The target is a peptidase from Erythrobacteraceae, possibly a single domain of it: MKLEVSSSVIDAMLREAAKAAPHEACGVLLGRVDAALAHIVGIKPAANVATTPHIHFEIDSQTLIDCHRDARSGGPAVVGYYHSHPTGPASPSATDRSQAAGDRRVWAIIGEGQVRFWHDTADGFAELSCVIIPG

The starting design is an 88-residue minibinder with three helices: YRMLKRLVKHLLSDAAELEASGSSEERASRLRQAARLLITYIKNIAYHRSMREAAQSDPKARAEFKAYKETYLRRNESIEEQVSALLA

The site includes the target's helical stretches at Ser61 to Arg72 and Arg97 to Gln99, its strand residues Tyr81, Arg104 and Arg105, and its loops around Val49, Glu58, Ala101 and Asp123. Every verdict on binding comes from a predicted interface score, and the structures too are computed rather than measured. Each variant mutates the baseline, the best binder so far, and is compared with it.

Tyr72, in the binder's third helix, hydrogen-bonds to the backbone of target Ala101. What does proline in place of Tyr72 do?

Predicted binding is weaker, and no reliable complex emerges. Proline cannot supply that hydrogen bond and may also distort the helix.

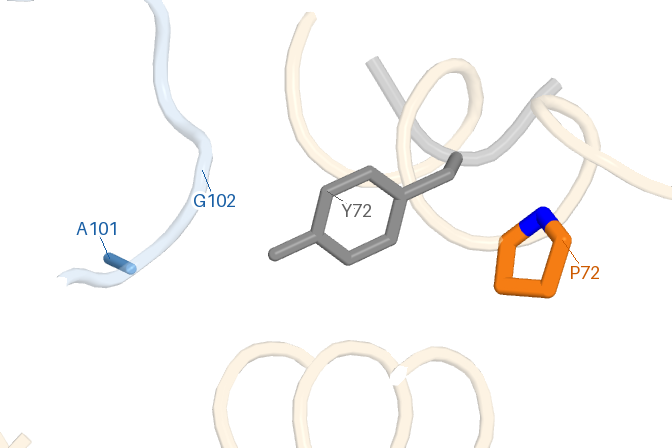
Proline (orange) in place of Tyr72 (gray), with target Ala101 and Gly102 (blue). Each close-up shows one of several predicted models, with close polar atoms joined by dashes; the description keeps to bonds found in a majority of the models.

How does methionine in place of Tyr72 fare, opposite the same target backbone?

It is inferior by the score, again with an uncertain placement. Methionine suits helices, so the shared problem is probably the loss of tyrosine's ring and hydroxyl.

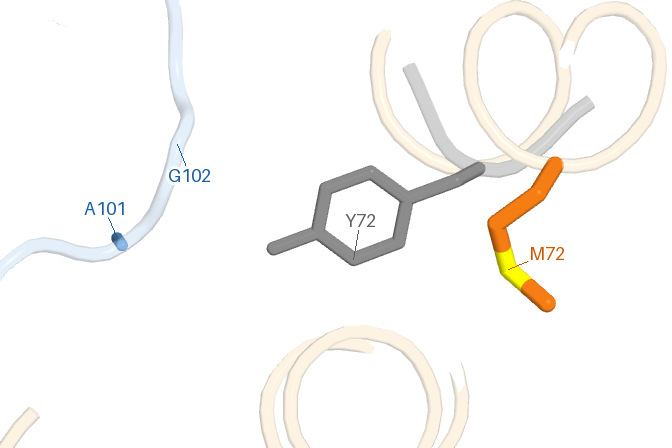
Methionine in place of Tyr72, with target Ala101 and Gly102.

Lys66, in the binder's third helix, has no lasting contact with the target. What follows from glutamate in place of Lys66?

Predicted affinity is higher, and this becomes the baseline. Glu66 lies near target Asp123, another negative charge, so the contacts do not explain the gain.

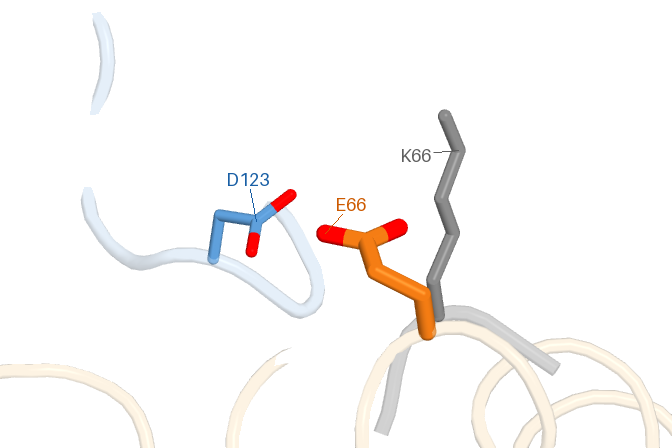
Glutamate in place of Lys66, with target Asp123.

In the binder's first helix, His10 rests against target Ser61 and hydrogen-bonds to target Gln62. What is the effect of glutamine in place of His10?

The predicted loss is large, and the binder finds no dependable position. Glutamine can also form hydrogen bonds, which suggests that the ring matters.

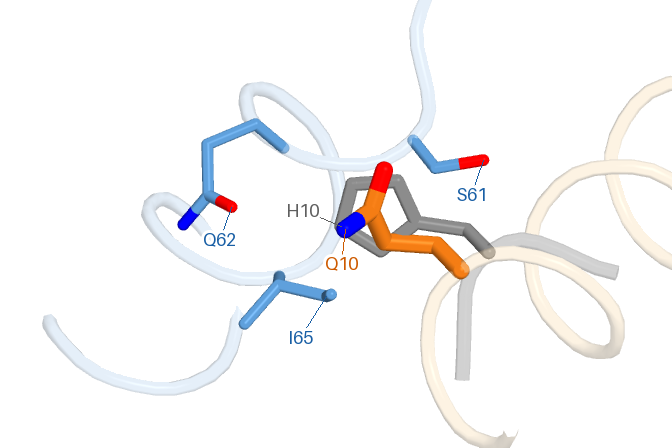
Glutamine in place of His10, with target Ser61, Gln62 and Ile65.

Leu87, at the end of the binder's third helix, hydrogen-bonds through its backbone to target Arg69. What about glutamate in place of Leu87?

Predicted binding is far weaker, with no trustworthy model of the complex. A backbone bond does not require leucine, so the cause may be the exchange of a hydrophobic side chain for a charged one.

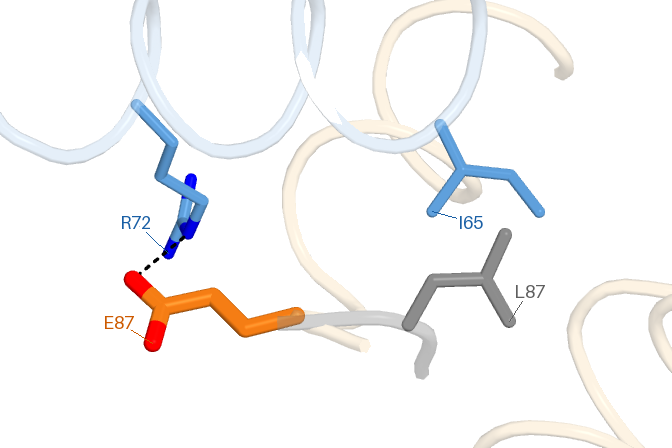
Glutamate in place of Leu87, with target Ile65 and Arg72.

Leu73, in the same binder helix, lies against target Arg104. How does glutamate in place of Leu73 compare?

It is far inferior by the score, and its docking is unresolved. Although glutamate could pair with arginine, this position seems to need nonpolar packing.

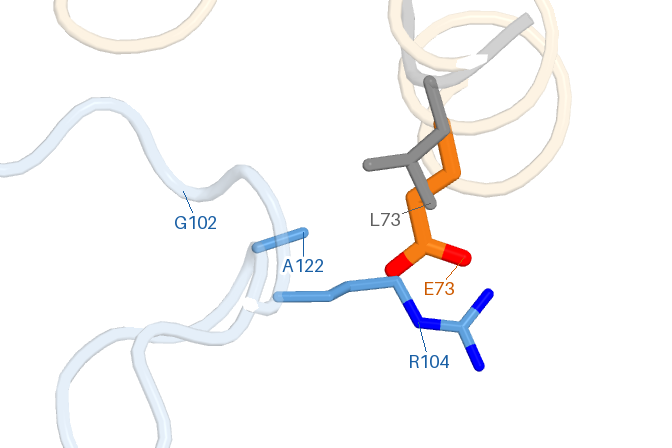
Glutamate in place of Leu73, with target Gly102, Arg104 and Ala122.

The binder's first-helix Arg2 contacts target Glu58 and Gln99, bonding to the latter through its own backbone. Its second-helix Arg49 leans on target Ser98 and hydrogen-bonds to that residue's backbone. What comes of histidine in place of Arg2 together with lysine in place of Arg49?

The pair is predicted to stabilize the complex, and both are carried forward. His2 keeps the old contacts, Lys49 bonds to the backbones of target Arg97, Ser98 and Ala100, and binder Tyr1 adds a hydrogen bond from its backbone to target Gln99. Lysine's compact charged tip may suit these carbonyls, but neither mutation is tested alone.

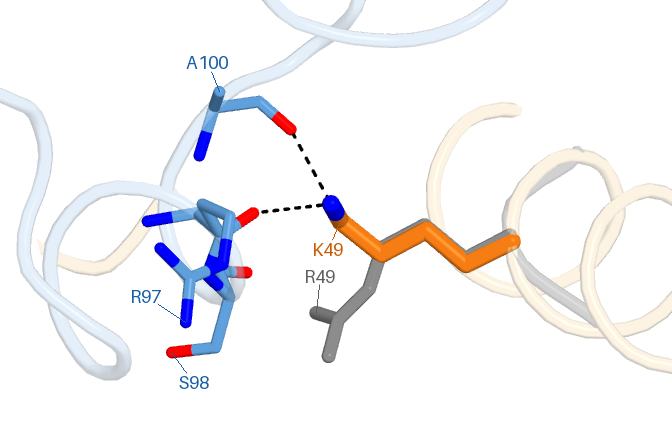
Lysine in place of Arg49, with target Arg97, Ser98 and Ala100.

Glu77, in the binder's third helix, forms a salt bridge with target Arg104. What happens with aspartate in place of Glu77?

Predicted binding is stronger, and the mutation joins the baseline. The bridge persists, and binder His10 gains packing against target Gln62. The shorter acid may seat the binder more favorably.

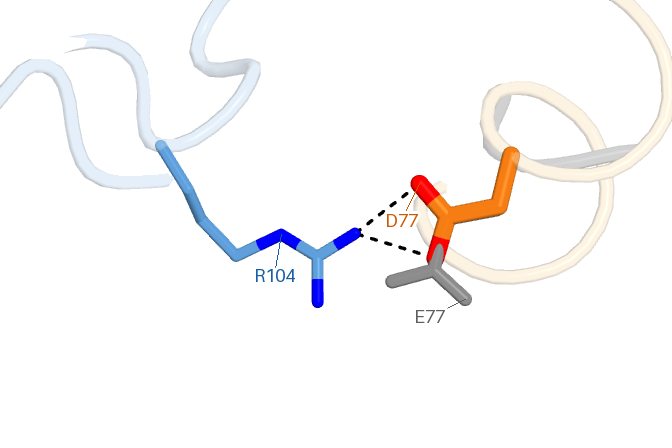
Aspartate in place of Glu77, with target Arg104.

Arg6, in the binder's first helix, lies against target Val49, hydrogen-bonds to its backbone and forms a salt bridge with target Glu58. What does alanine in place of Arg6 bring?

Predicted affinity is much lower, and no clear binding arrangement remains. The likely reason is that a methyl group cannot replace arginine's reach or charge.

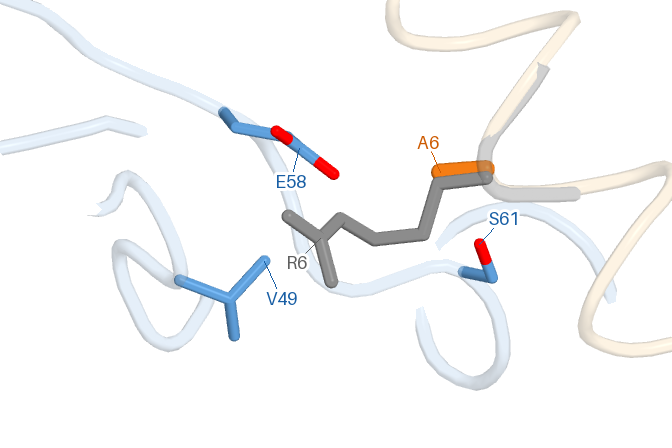
Alanine in place of Arg6, with target Val49, Glu58 and Ser61.

Phe65, in the binder's third helix, only grazes target Ala122 and Asp123. How does serine in place of Phe65 rank?

It is inferior by the score. Ser65 makes no consistent contact, binder Leu7 loses its backbone bond to target Ser61, and binder Lys69 stops packing against target Asp123. The ring may support the interface indirectly.

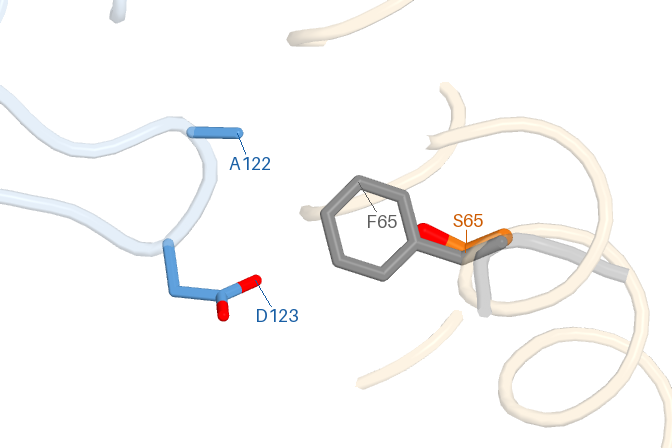
Serine in place of Phe65, with target Ala122 and Asp123.

From the binder's second helix, Arg52 hydrogen-bonds to the backbone of target Ala122 and rests on target Asp123. What results from tyrosine in place of Arg52?

Predicted affinity is about the same, so the baseline stands. Tyr52 keeps the packing without the hydrogen bond, while binder His10 and Lys69 lose packing against target Gln62 and Asp123, respectively. The bond appears dispensable, at least with a bulky replacement.

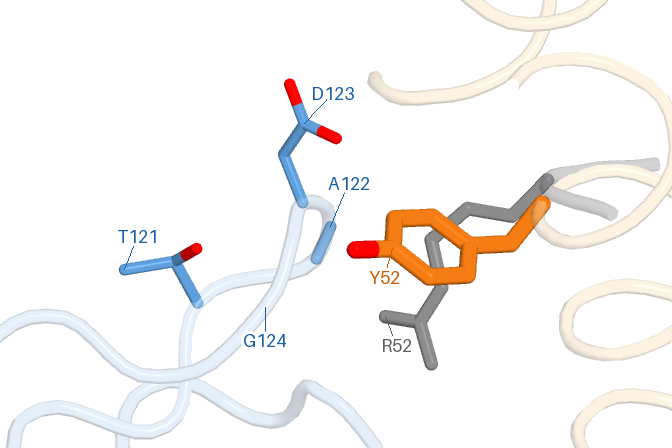
Tyrosine in place of Arg52, with target Thr121 through Gly124.

In the binder's third helix, Asp77 pairs with target Arg104, and Ser84 hydrogen-bonds to target Arg72. What do glutamine in place of Asp77 and glutamate in place of Ser84 do together?

They are predicted to destabilize the complex greatly. Gln77 holds no steady contact, Glu84 instead bonds to and touches target His68, and binder Glu81 loses its salt bridge to target Arg72. The lost charge pairs are a plausible cause, though the mutations' effects cannot be separated.

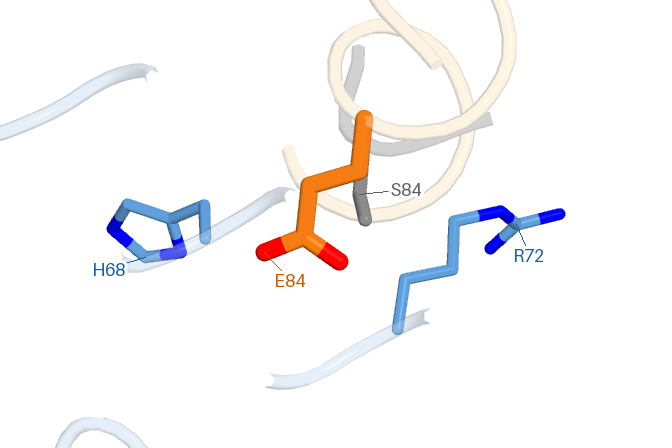
Glutamate in place of Ser84, with target His68 and Arg72.

The binder's terminal Ala88 brushes target Arg69 and Arg72. What is the result of glycine in place of Ala88?

It is a predicted loss. Gly88 skims only target Arg72, whose salt bridge with binder Glu81 disappears. Glycine's flexibility may loosen the end of the adjoining helix.

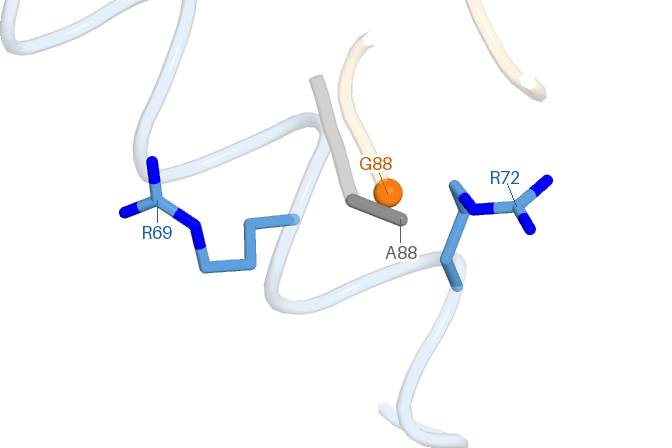
Glycine in place of Ala88, with target Arg69 and Arg72.

Binder His10 now sits against target Ser61 and Gln62, hydrogen-bonding to the latter. How does tyrosine in place of His10 perform?

Predicted binding is essentially unchanged, and histidine stays. Tyr10 preserves those contacts and also reaches target Ile65. Considered alongside glutamine, this suggests a preference for a ring that can hydrogen-bond.

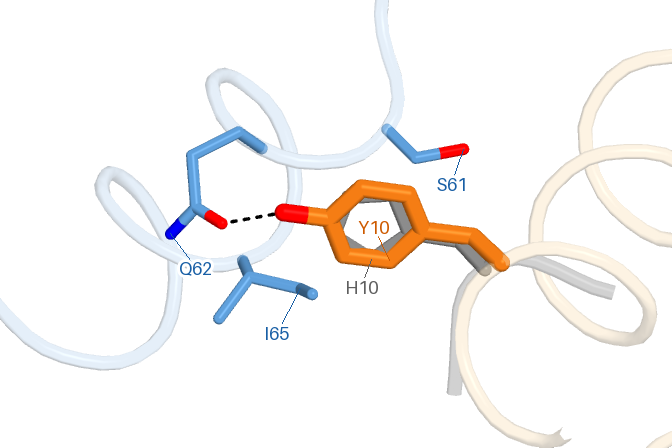
Tyrosine in place of His10, with target Ser61, Gln62 and Ile65.

Binder His2 contacts target Glu58 and Gln99, while binder Arg6 engages target Val49 and Glu58. What about asparagine in place of His2 with methionine in place of Arg6?

Predicted affinity is lower. Asn2 hydrogen-bonds to target Glu58 and keeps its contacts with target Gln99, where binder Tyr1 trades a hydrogen bond for packing. Met6 scarcely reaches target Glu58 and Ser61. Losing arginine's interactions would fit the alanine result, but either mutation could contribute.

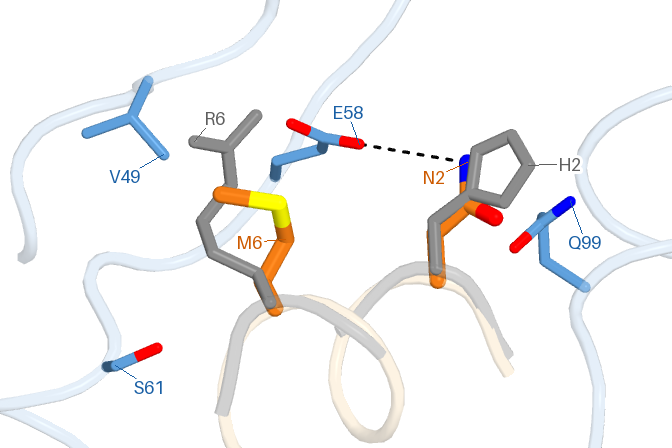
Asparagine in place of His2 and methionine in place of Arg6, with target Val49, Glu58, Ser61 and Gln99.

Leu7, in the binder's first helix, presses against target Ile65 and bonds through its backbone to target Ser61. Where does histidine in place of Leu7 leave the design?

Predicted binding is much weaker, and the binder cannot be placed with confidence. A polar ring probably matches the hydrophobic isoleucine poorly.

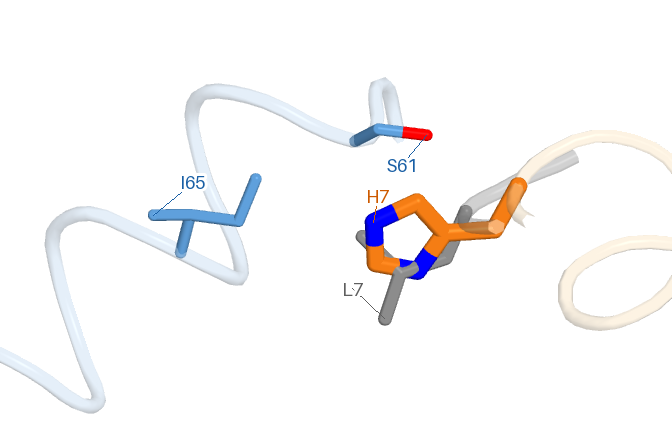
Histidine in place of Leu7, with target Ser61 and Ile65.

Binder Arg6 holds target Val49 and Glu58, and binder Lys49 bonds to the target backbone at Arg97, Ser98 and Ala100. What follows from methionine in place of Arg6 plus leucine in place of Lys49?

The variant is far inferior by the score. Met6 lies against target Glu58 and bonds through its backbone to target Ser61, while Leu49 only brushes target Ser98 and Ala100. Removing both charged tips likely explains the loss, in unknown shares.

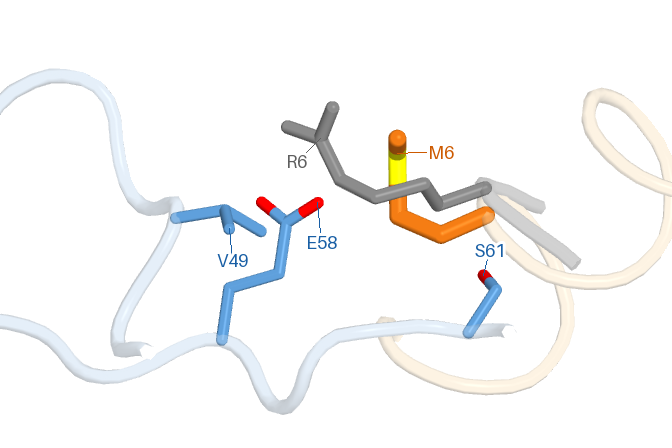
Methionine in place of Arg6, with target Val49, Glu58 and Ser61.

Leu4, in the binder's first helix, makes no persistent target contact. What does phenylalanine in place of Leu4 do?

It is superior by the score and is kept. Phe4 lightly touches target Tyr81 and Ala101, binder Lys49 gains packing against target Ser98, and binder Glu80 no longer sits close to the like charge of target Asp103. The larger ring may help by adjusting how the binder sits.

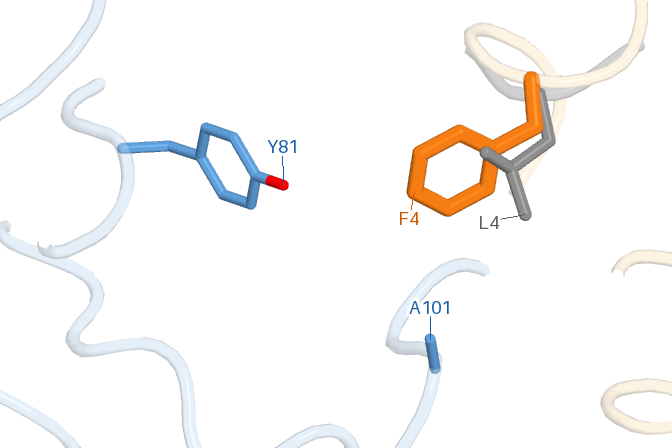
Phenylalanine in place of Leu4, with target Tyr81 and Ala101.

The best design carries His2, Phe4, Lys49, Glu66 and Asp77, and its predicted binding is far stronger than the starting design's, with a confidently modelled interface: YHMFKRLVKHLLSDAAELEASGSSEERASRLRQAARLLITYIKNIAYHKSMREAAQSDPKARAEFEAYKETYLRRNDSIEEQVSALLA

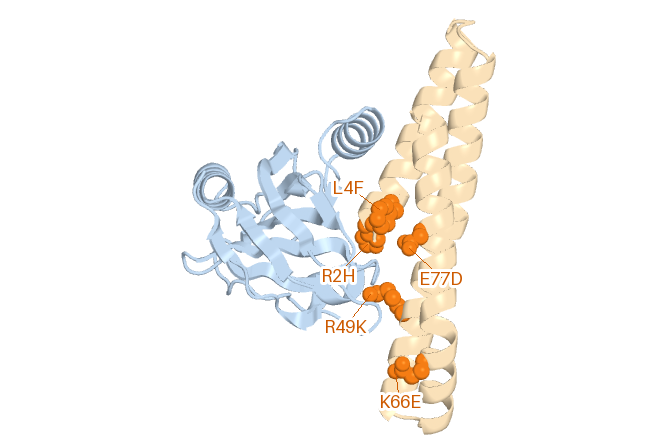
The final complex, with the target pale blue, the binder pale orange and side chains that differ from the start as orange spheres.

For this target, the predictions favor a first binder helix with arginine at 6 for target Val49 and Glu58, leucine at 7 against target Ile65, a hydrogen-bonding ring at 10 and phenylalanine at 4. In the second helix they favor lysine at 49, facing the target backbone around Ser98, though its gain is seen only together with histidine at 2. Position 52 accepts arginine or tyrosine. In the third helix they favor tyrosine at 72 for the backbone of target Ala101, leucine at 73 and aspartate at 77 for target Arg104, and, for unclear reasons, glutamate at 66.

They disfavor acids in place of the binder's Leu73 or Leu87, histidine at 7, glutamine at 10, and variants that remove the charge at 6, 49 or 77, although the latter two are neutralized only in paired mutations. They also count against trimming binder Phe65 or Ala88, however light those residues' contacts appear.